Designing a minibinder against endonuclease IV from Bacilli

The surface that the binder covers on this target, endonuclease IV from Bacilli (possibly a single domain of it), is partly oily and partly charged. Tryptophan, leucine and isoleucine side chains from the middle of the chain form a hydrophobic patch. Alongside it, a helix near the N-terminus mixes further nonpolar residues with glutamates.

Target sequence: MEFIEQFLSKSDKEIVKFSREYGIDLTLEEVKRLRPLSERASITWLITGIPNSFLKEVESIIGKKKLKKLLKYMENY

The binder is a helical protein of 77 residues. At the outset its helix 4 lies across this surface, helix 1 meets the hydrophobic patch, and helix 3 faces the glutamates.

Starting binder sequence: MPSNAEKLEIAAEYFKKSNPKAYKILMKELKKMRKAKTKEEKIEVLRRIIKKFRENNIKAFGVIFILFKAIVKLQRQ

The structures and outcomes described here are all computer predictions, and no binding was measured. Each mutant is made from the best design so far, called the incumbent, and is compared with it. All changes are in the binder.

1. What happens when F61L/K69L puts two leucines into helix 4? The mutant is predicted to bind more weakly than the starting design. F61 rests against target I4, I50 and M74, while K69 hydrogen-bonds to the target backbone at E39 and A41. Leucine is smaller than phenylalanine and cannot make lysine's side-chain hydrogen bonds, but the mutant has no reliable placement on the target to show whether either difference matters.

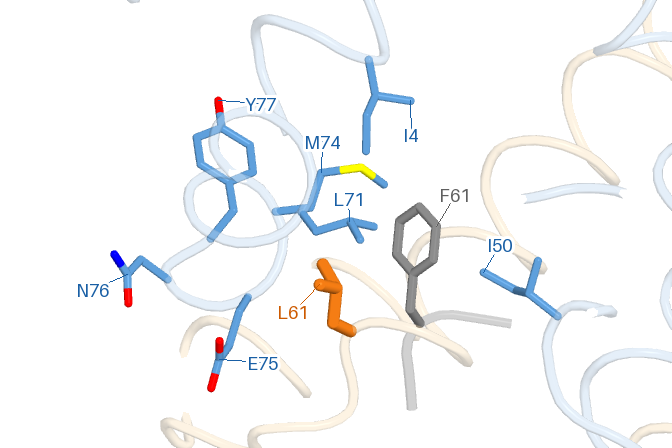
F61L is shown with the old side chain in gray, the new one in orange, and target residues including I4, I50 and M74 in blue. Dashes in these pictures mark polar contacts in a single prediction; the discussion ignores those that don't recur across predictions.

2. How does the binder respond to the larger side chains of I50F/V72I, in helices 3 and 4? The pair is predicted to be deleterious. Binder I50 has no consistent target contact, whereas V72 sits against target L8 and S9. Extra bulk might crowd either the binder's own helices or the interface, though the mutant's bound position is too uncertain to tell.

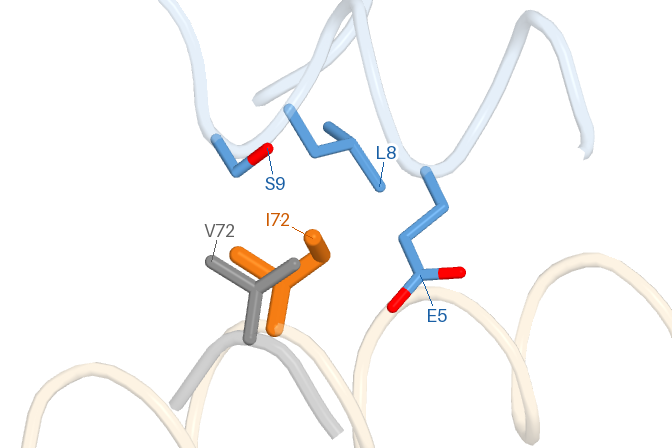
V72I is overlaid on the earlier design's pose beside target E5, L8 and S9.

3. What does K59R/V63E do, in helix 4 and the loop before it? Weaker binding is predicted. K59 only grazes target N76, and arginine keeps its charge. V63 lies against target L46, where a glutamate could pay a price for shedding water. That is a plausible cause, but the changes come together and yield no dependable complex.

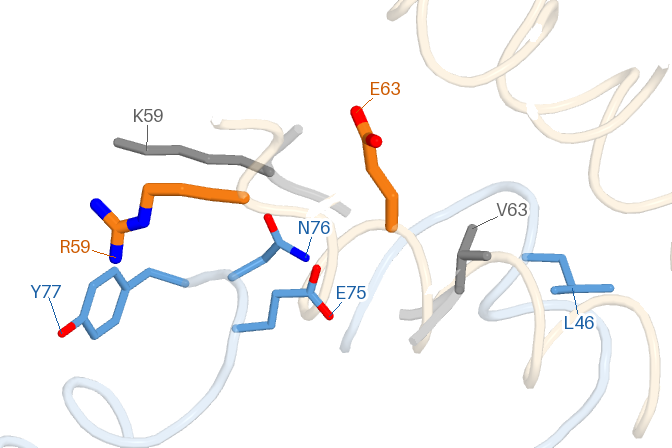
K59R/V63E is laid over the earlier design's pose, near target L46, E75, N76 and Y77.

4. Does F53I/R54E, in helix 3, help or hurt? It is predicted to be harmful. R54 forms a salt bridge with target E2, so the change would put like charges near each other. F53 makes no lasting target contact, though its ring may support the binder's fold. Neither idea can be checked, since the mutant's position is unresolved.

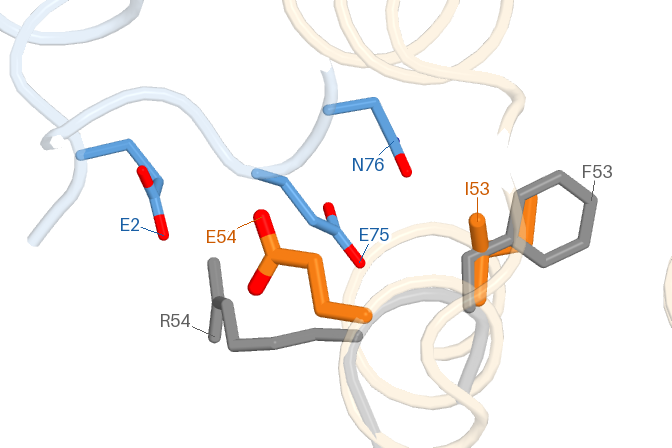
F53I/R54E is superimposed on the earlier design's pose, with target E2, E75 and N76.

5. What if the same charge reversal is paired with a helix 1 change, as I10L/R54E? This too is predicted to be deleterious, with no clear binding arrangement. Besides giving up the salt bridge to target E2, it reshapes a side chain that fits against target L46 and I47. R54E is common to this mutant and the previous one, which casts suspicion on it without isolating it.

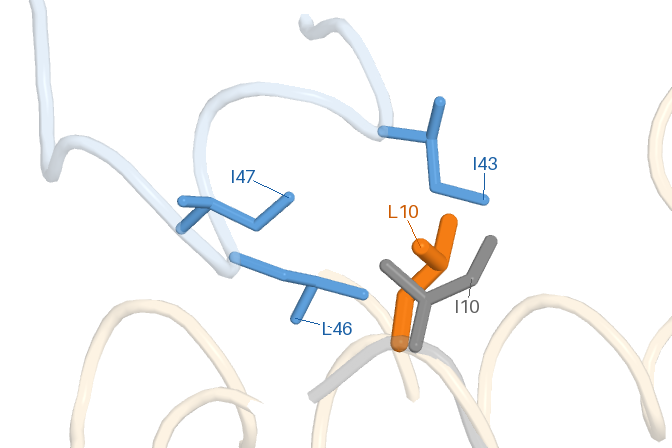
I10L appears beside target I43, L46 and I47.

6. How does helix 4 fare with I66N/R76T? The prediction is for weaker binding. I66 nestles among target A41, W45 and L46, and R76 hydrogen-bonds to the backbone of target L8. The new contacts are uncertain, but asparagine is probably a poor match for that oily patch, and threonine is likely too short to reach where arginine does.

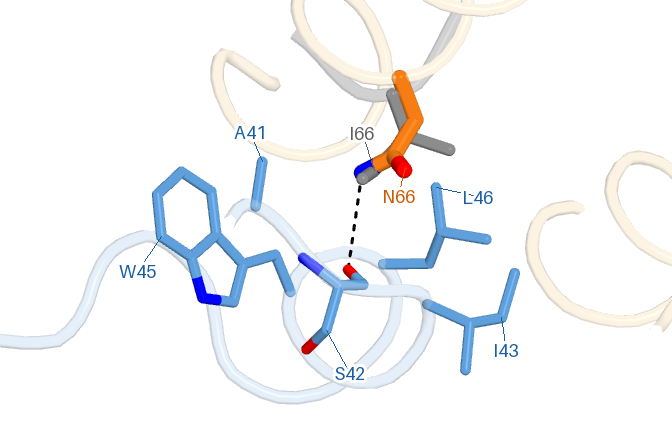
I66N is shown among target residues including A41, W45 and L46.

7. What follows from K59Q/V72S, in the loop and helix 4? These changes are predicted to be harmful. K59 has only a glancing contact with target N76, so the likelier cost is the smaller, polar serine replacing valine against target L8 and S9. With no trustworthy complex for the mutant, this remains an inference.

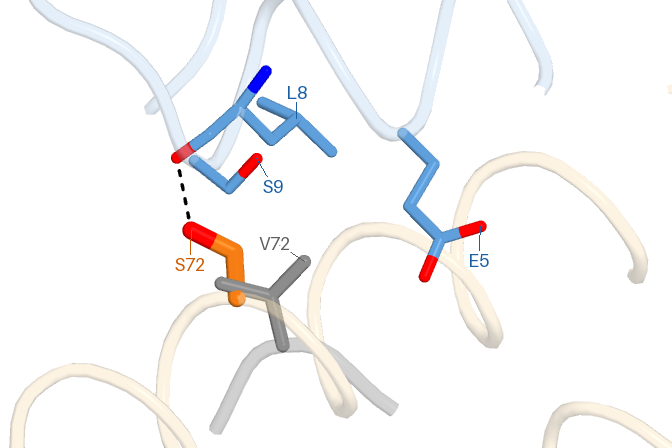
V72S is drawn with target E5, L8 and S9.

8. Is R54N/I66W, in helices 3 and 4, a gain or a loss? It is predicted to bind more weakly, and its placement is doubtful. Asparagine cannot keep the salt bridge to target E2. Tryptophan is hydrophobic, but may be too large for the space that isoleucine fills beside target A41, W45 and L46.

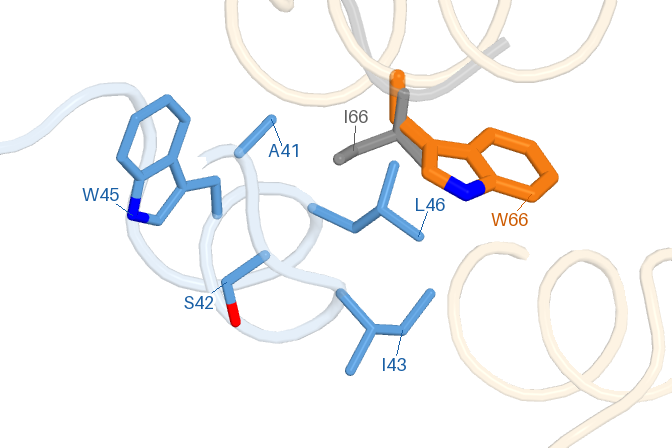
I66W appears with target A41, S42, I43, W45 and L46.

9. What comes of F53R/I66F, in the same two helices? A deleterious effect is predicted, again without a settled complex. A flat ring replaces the branched isoleucine against target A41, W45 and L46, and may fit less well. F53 has no regular target partner, but a charge there could disturb the binder's own packing.

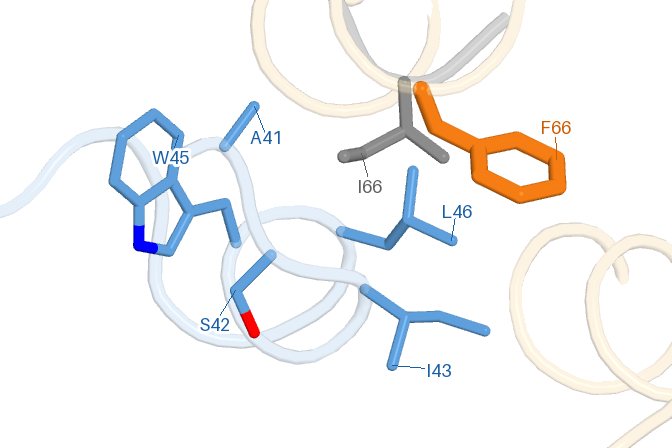
I66F is pictured near target residues including A41, W45 and L46.

10. How do the conservative changes R47K/I71V, in helices 3 and 4, turn out? Together they are predicted to be harmful. Both positions face target E5: R47 forms a salt bridge with it, and I71 just brushes it. Lysine keeps the charge but lacks arginine's reach and its forked hydrogen-bonding group. That may matter here, although the mutant cannot be placed reliably.

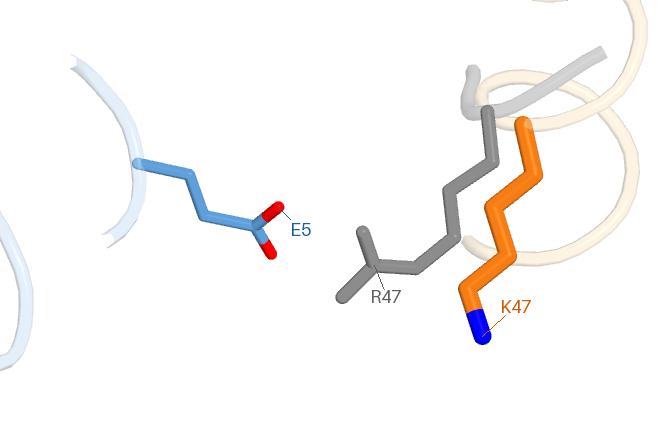
R47K is overlaid on the earlier design's pose next to target E5.

11. What is the effect of I66V/I71Y in helix 4? The mutant is predicted to bind more weakly. Valine offers less surface than isoleucine to target A41, W45 and L46, while tyrosine adds bulk near target E5; where they end up is unclear. Asparagine, tryptophan, phenylalanine and valine have now all appeared at binder position 66 in losing mutants. This suggests a close fit for isoleucine, though each came with a second change.

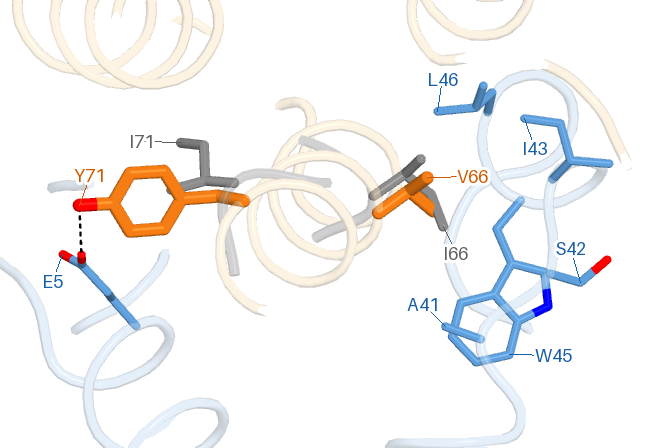
I66V/I71Y is shown with target residues including E5, A41, W45 and L46.

12. Where does K59P/F61Y, at the entrance to helix 4, leave the design? It is predicted to be neutral, and the incumbent stays. Proline gives up the faint contact with target N76. Tyrosine keeps target I50 but trades target I4 and M74 for E75 and Y77. Binder position 61 can evidently take other partners near the target's C-terminus, here with no net gain.

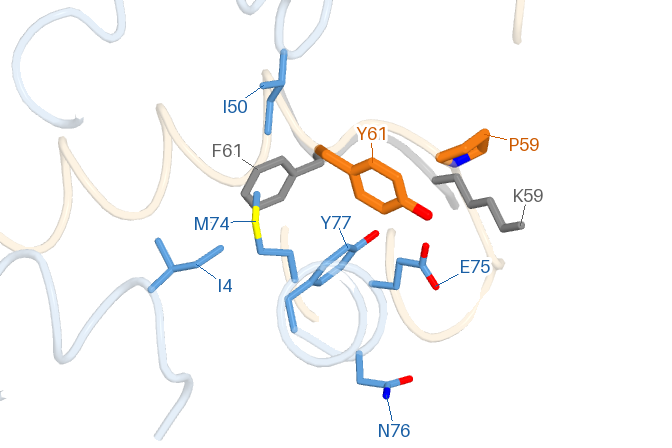
K59P/F61Y is drawn with target residues including I4, I50, M74, E75 and Y77.

13. What about K7I/Y23H, in helices 1 and 2? The pair is predicted to be harmless, but brings no advantage and is not kept. K7 lies against target I43 and L46, presumably through its hydrocarbon stem, which isoleucine might imitate. Y23 has no stable target contact. The mutant's bound position is uncertain, so contacts cannot explain the even result.

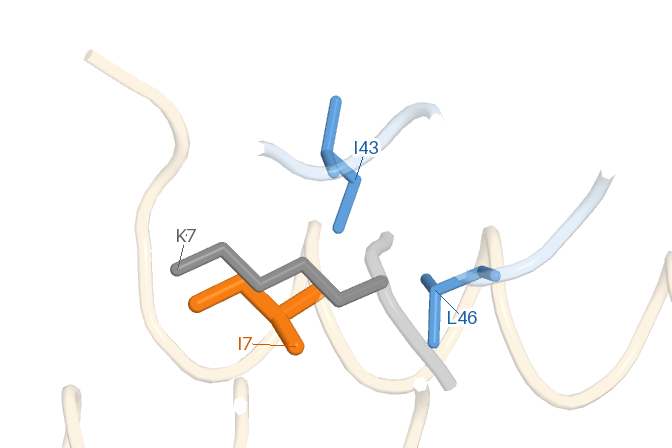
K7I appears alongside target I43 and L46.

14. How does F61H/Q75M, at opposite ends of helix 4, compare with the incumbent? It is predicted to be deleterious. Histidine is more polar than phenylalanine and may be less suited to target I4, I50 and M74, while Q75 only skims target E5. No convincing complex emerges to separate the two effects.

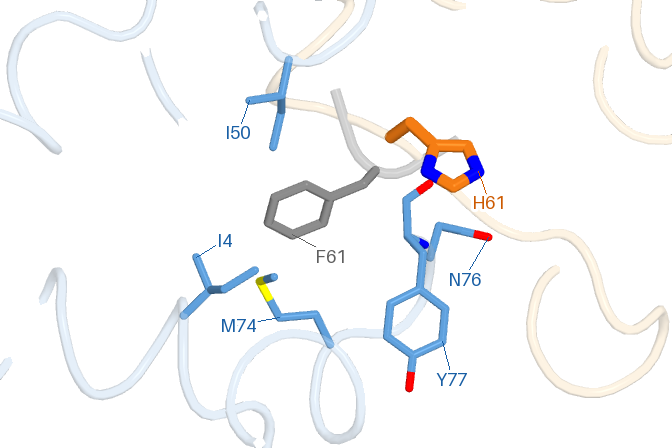
F61H is superimposed on the earlier design's pose, near target residues including I4, I50 and M74.

15. What results from P2M/I50R, near the N-terminus and in helix 3? Binding is predicted to weaken. P2 touches target I43, and methionine would make that end of the chain more flexible. Binder I50 has no persistent target contact, so arginine there might act through the binder's fold. The mutant's placement is unreliable, and the cause stays open.

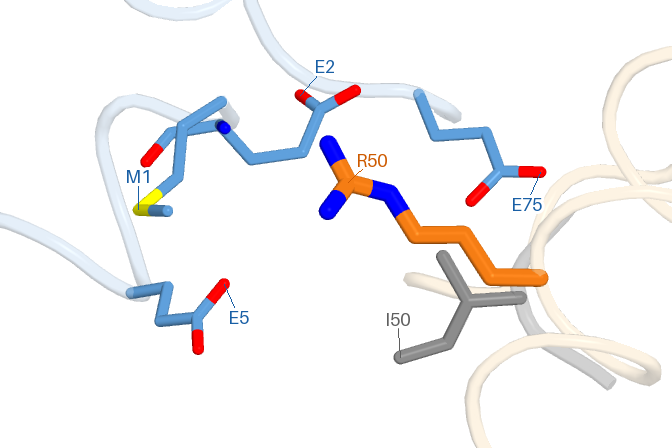
Binder change I50R is laid over the earlier design's pose, with target M1, E2, E5 and E75.

16. What happens with the smaller side chains of F61L/I64V in helix 4? This mutant is predicted to bind far more tightly, and becomes the incumbent. L61 keeps target I50 and M74 and exchanges target I4 for Y77. V64 also meets target Y77, where I64 had no regular partner. Elsewhere, binder A60 gains a backbone hydrogen bond to target Y77, and binder F65 picks up target M74. The smaller nonpolar side chains may make room for the target's C-terminus. F61L was also in the first mutant, so its effect cannot be judged apart from its companion.

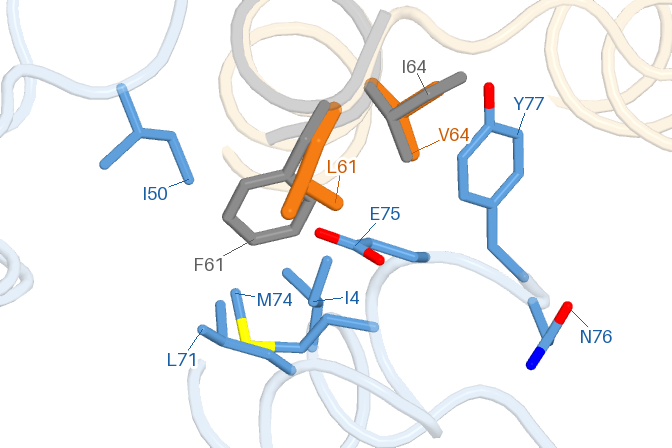
F61L/I64V is shown among target residues including I4, I50, M74 and Y77.

17. How does the new incumbent take Y14A/F68N, which removes aromatic rings from helices 1 and 4? The pair is predicted to be beneficial and is carried forward. A14 still touches target I47, so that contact needs no ring. N68 retains target I4 and E5 but loses the contact F68 had with target E2. A small polar amide may suit this partly acidic surface better than a phenyl ring, though either change could be responsible.

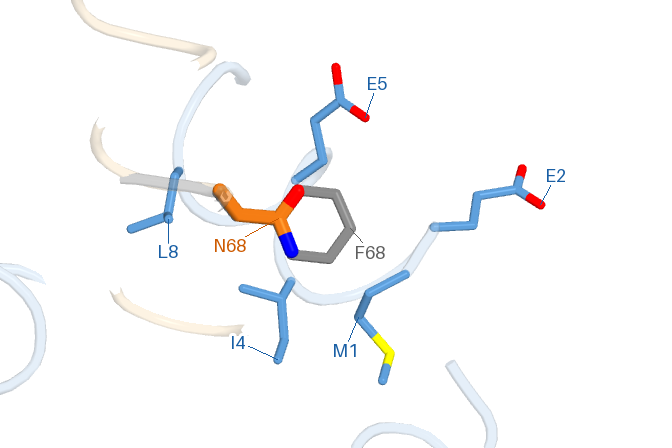
F68N is pictured with target M1, E2, I4, E5 and L8.

18. What does M1S/K69L do, at the N-terminus and in helix 4? It is predicted to be helpful, and both changes are kept. Binder position 1 has no consistent target contact before or after. L69 gives up lysine's hydrogen bonds to the target backbone at E39 and A41 and instead leans on target L8. Binder I10 gains target I43, and binder I71 settles against target E5. Meanwhile binder F65 loses target I4 and S38, and binder R54 loses a hydrogen bond it had acquired to the backbone of target Y77. The incumbent now carries both changes of the first mutant, which suggests that their value depends on the surrounding sequence.

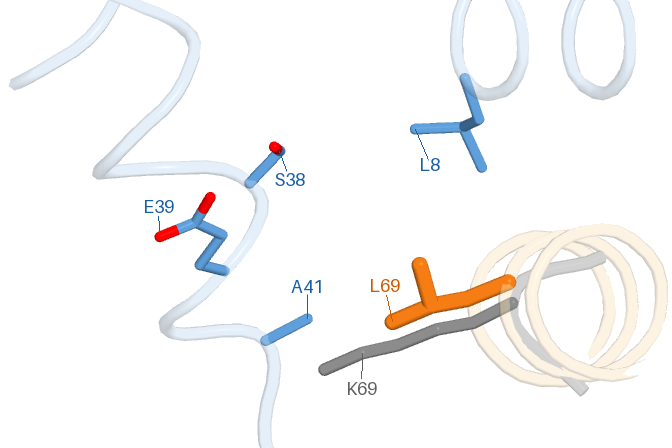
K69L appears with target L8, S38, E39 and A41.

19. How does K7G/R76L, in helices 1 and 4, fare? It is predicted to bind far more weakly, and the incumbent stands. Glycine removes the side chain that lies against target I43 and L46, and it tends to loosen helices. Leucine cannot reproduce the hydrogen bonds from R76 to the target backbone at L8 and S9. Either loss could contribute, and the mutant gives no credible complex from which to judge.

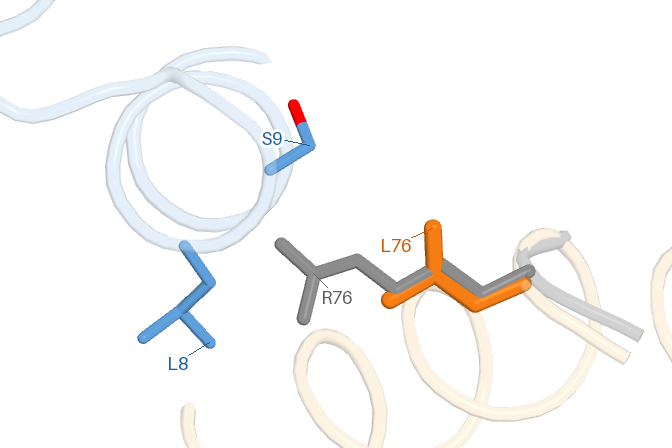
R76L is overlaid on the earlier design's pose beside target L8 and S9.

The best design overall is mutant 18, which carries M1S/Y14A/F61L/I64V/F68N/K69L. It is predicted to bind far more tightly than the starting design, and its interface is modelled with confidence.

Final binder sequence: SPSNAEKLEIAAEAFKKSNPKAYKILMKELKKMRKAKTKEEKIEVLRRIIKKFRENNIKALGVVFILNLAIVKLQRQ

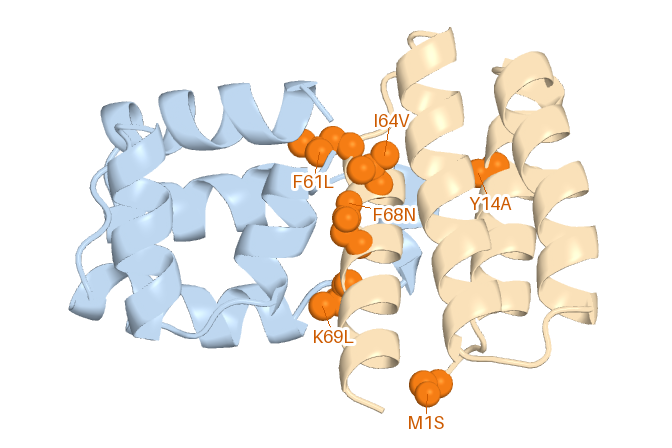
The whole final complex is shown with the target in pale blue, the binder in pale orange, and side chains that differ from the start as orange spheres.

What, then, does this target want from a binder? The predictions favor a largely nonpolar face on helix 4. Binder I66 fits against target A41, W45 and L46, with binder V63 and F65 beside it, while binder L69 and V72 cover target L8. From the binder's N-terminal end, P2, K7, I10, A11 and A14 cover target I43, L46 and I47. Modest aliphatic side chains are favored together at binder positions 61 and 64, where leucine and valine receive target Y77 and the neighbouring binder residues I58 and A60 make backbone hydrogen bonds to it.

Along the target's N-terminal helix, the predictions also favor polar partners. Target E5 meets binder R47 in a salt bridge, Q75 in a hydrogen bond and the small N68 in close packing, while binder R76 reaches the target backbone at L8 and S9.

The predictions argue against polar or charged replacements at binder positions 63, 66 and 72, against resizing I66 or V72, against glycine at position 7, and against giving up the arginines at 47, 54 and 76. Each of these lessons rests on paired changes, and a change predicted to be harmful in one combination can be part of a beneficial one in another.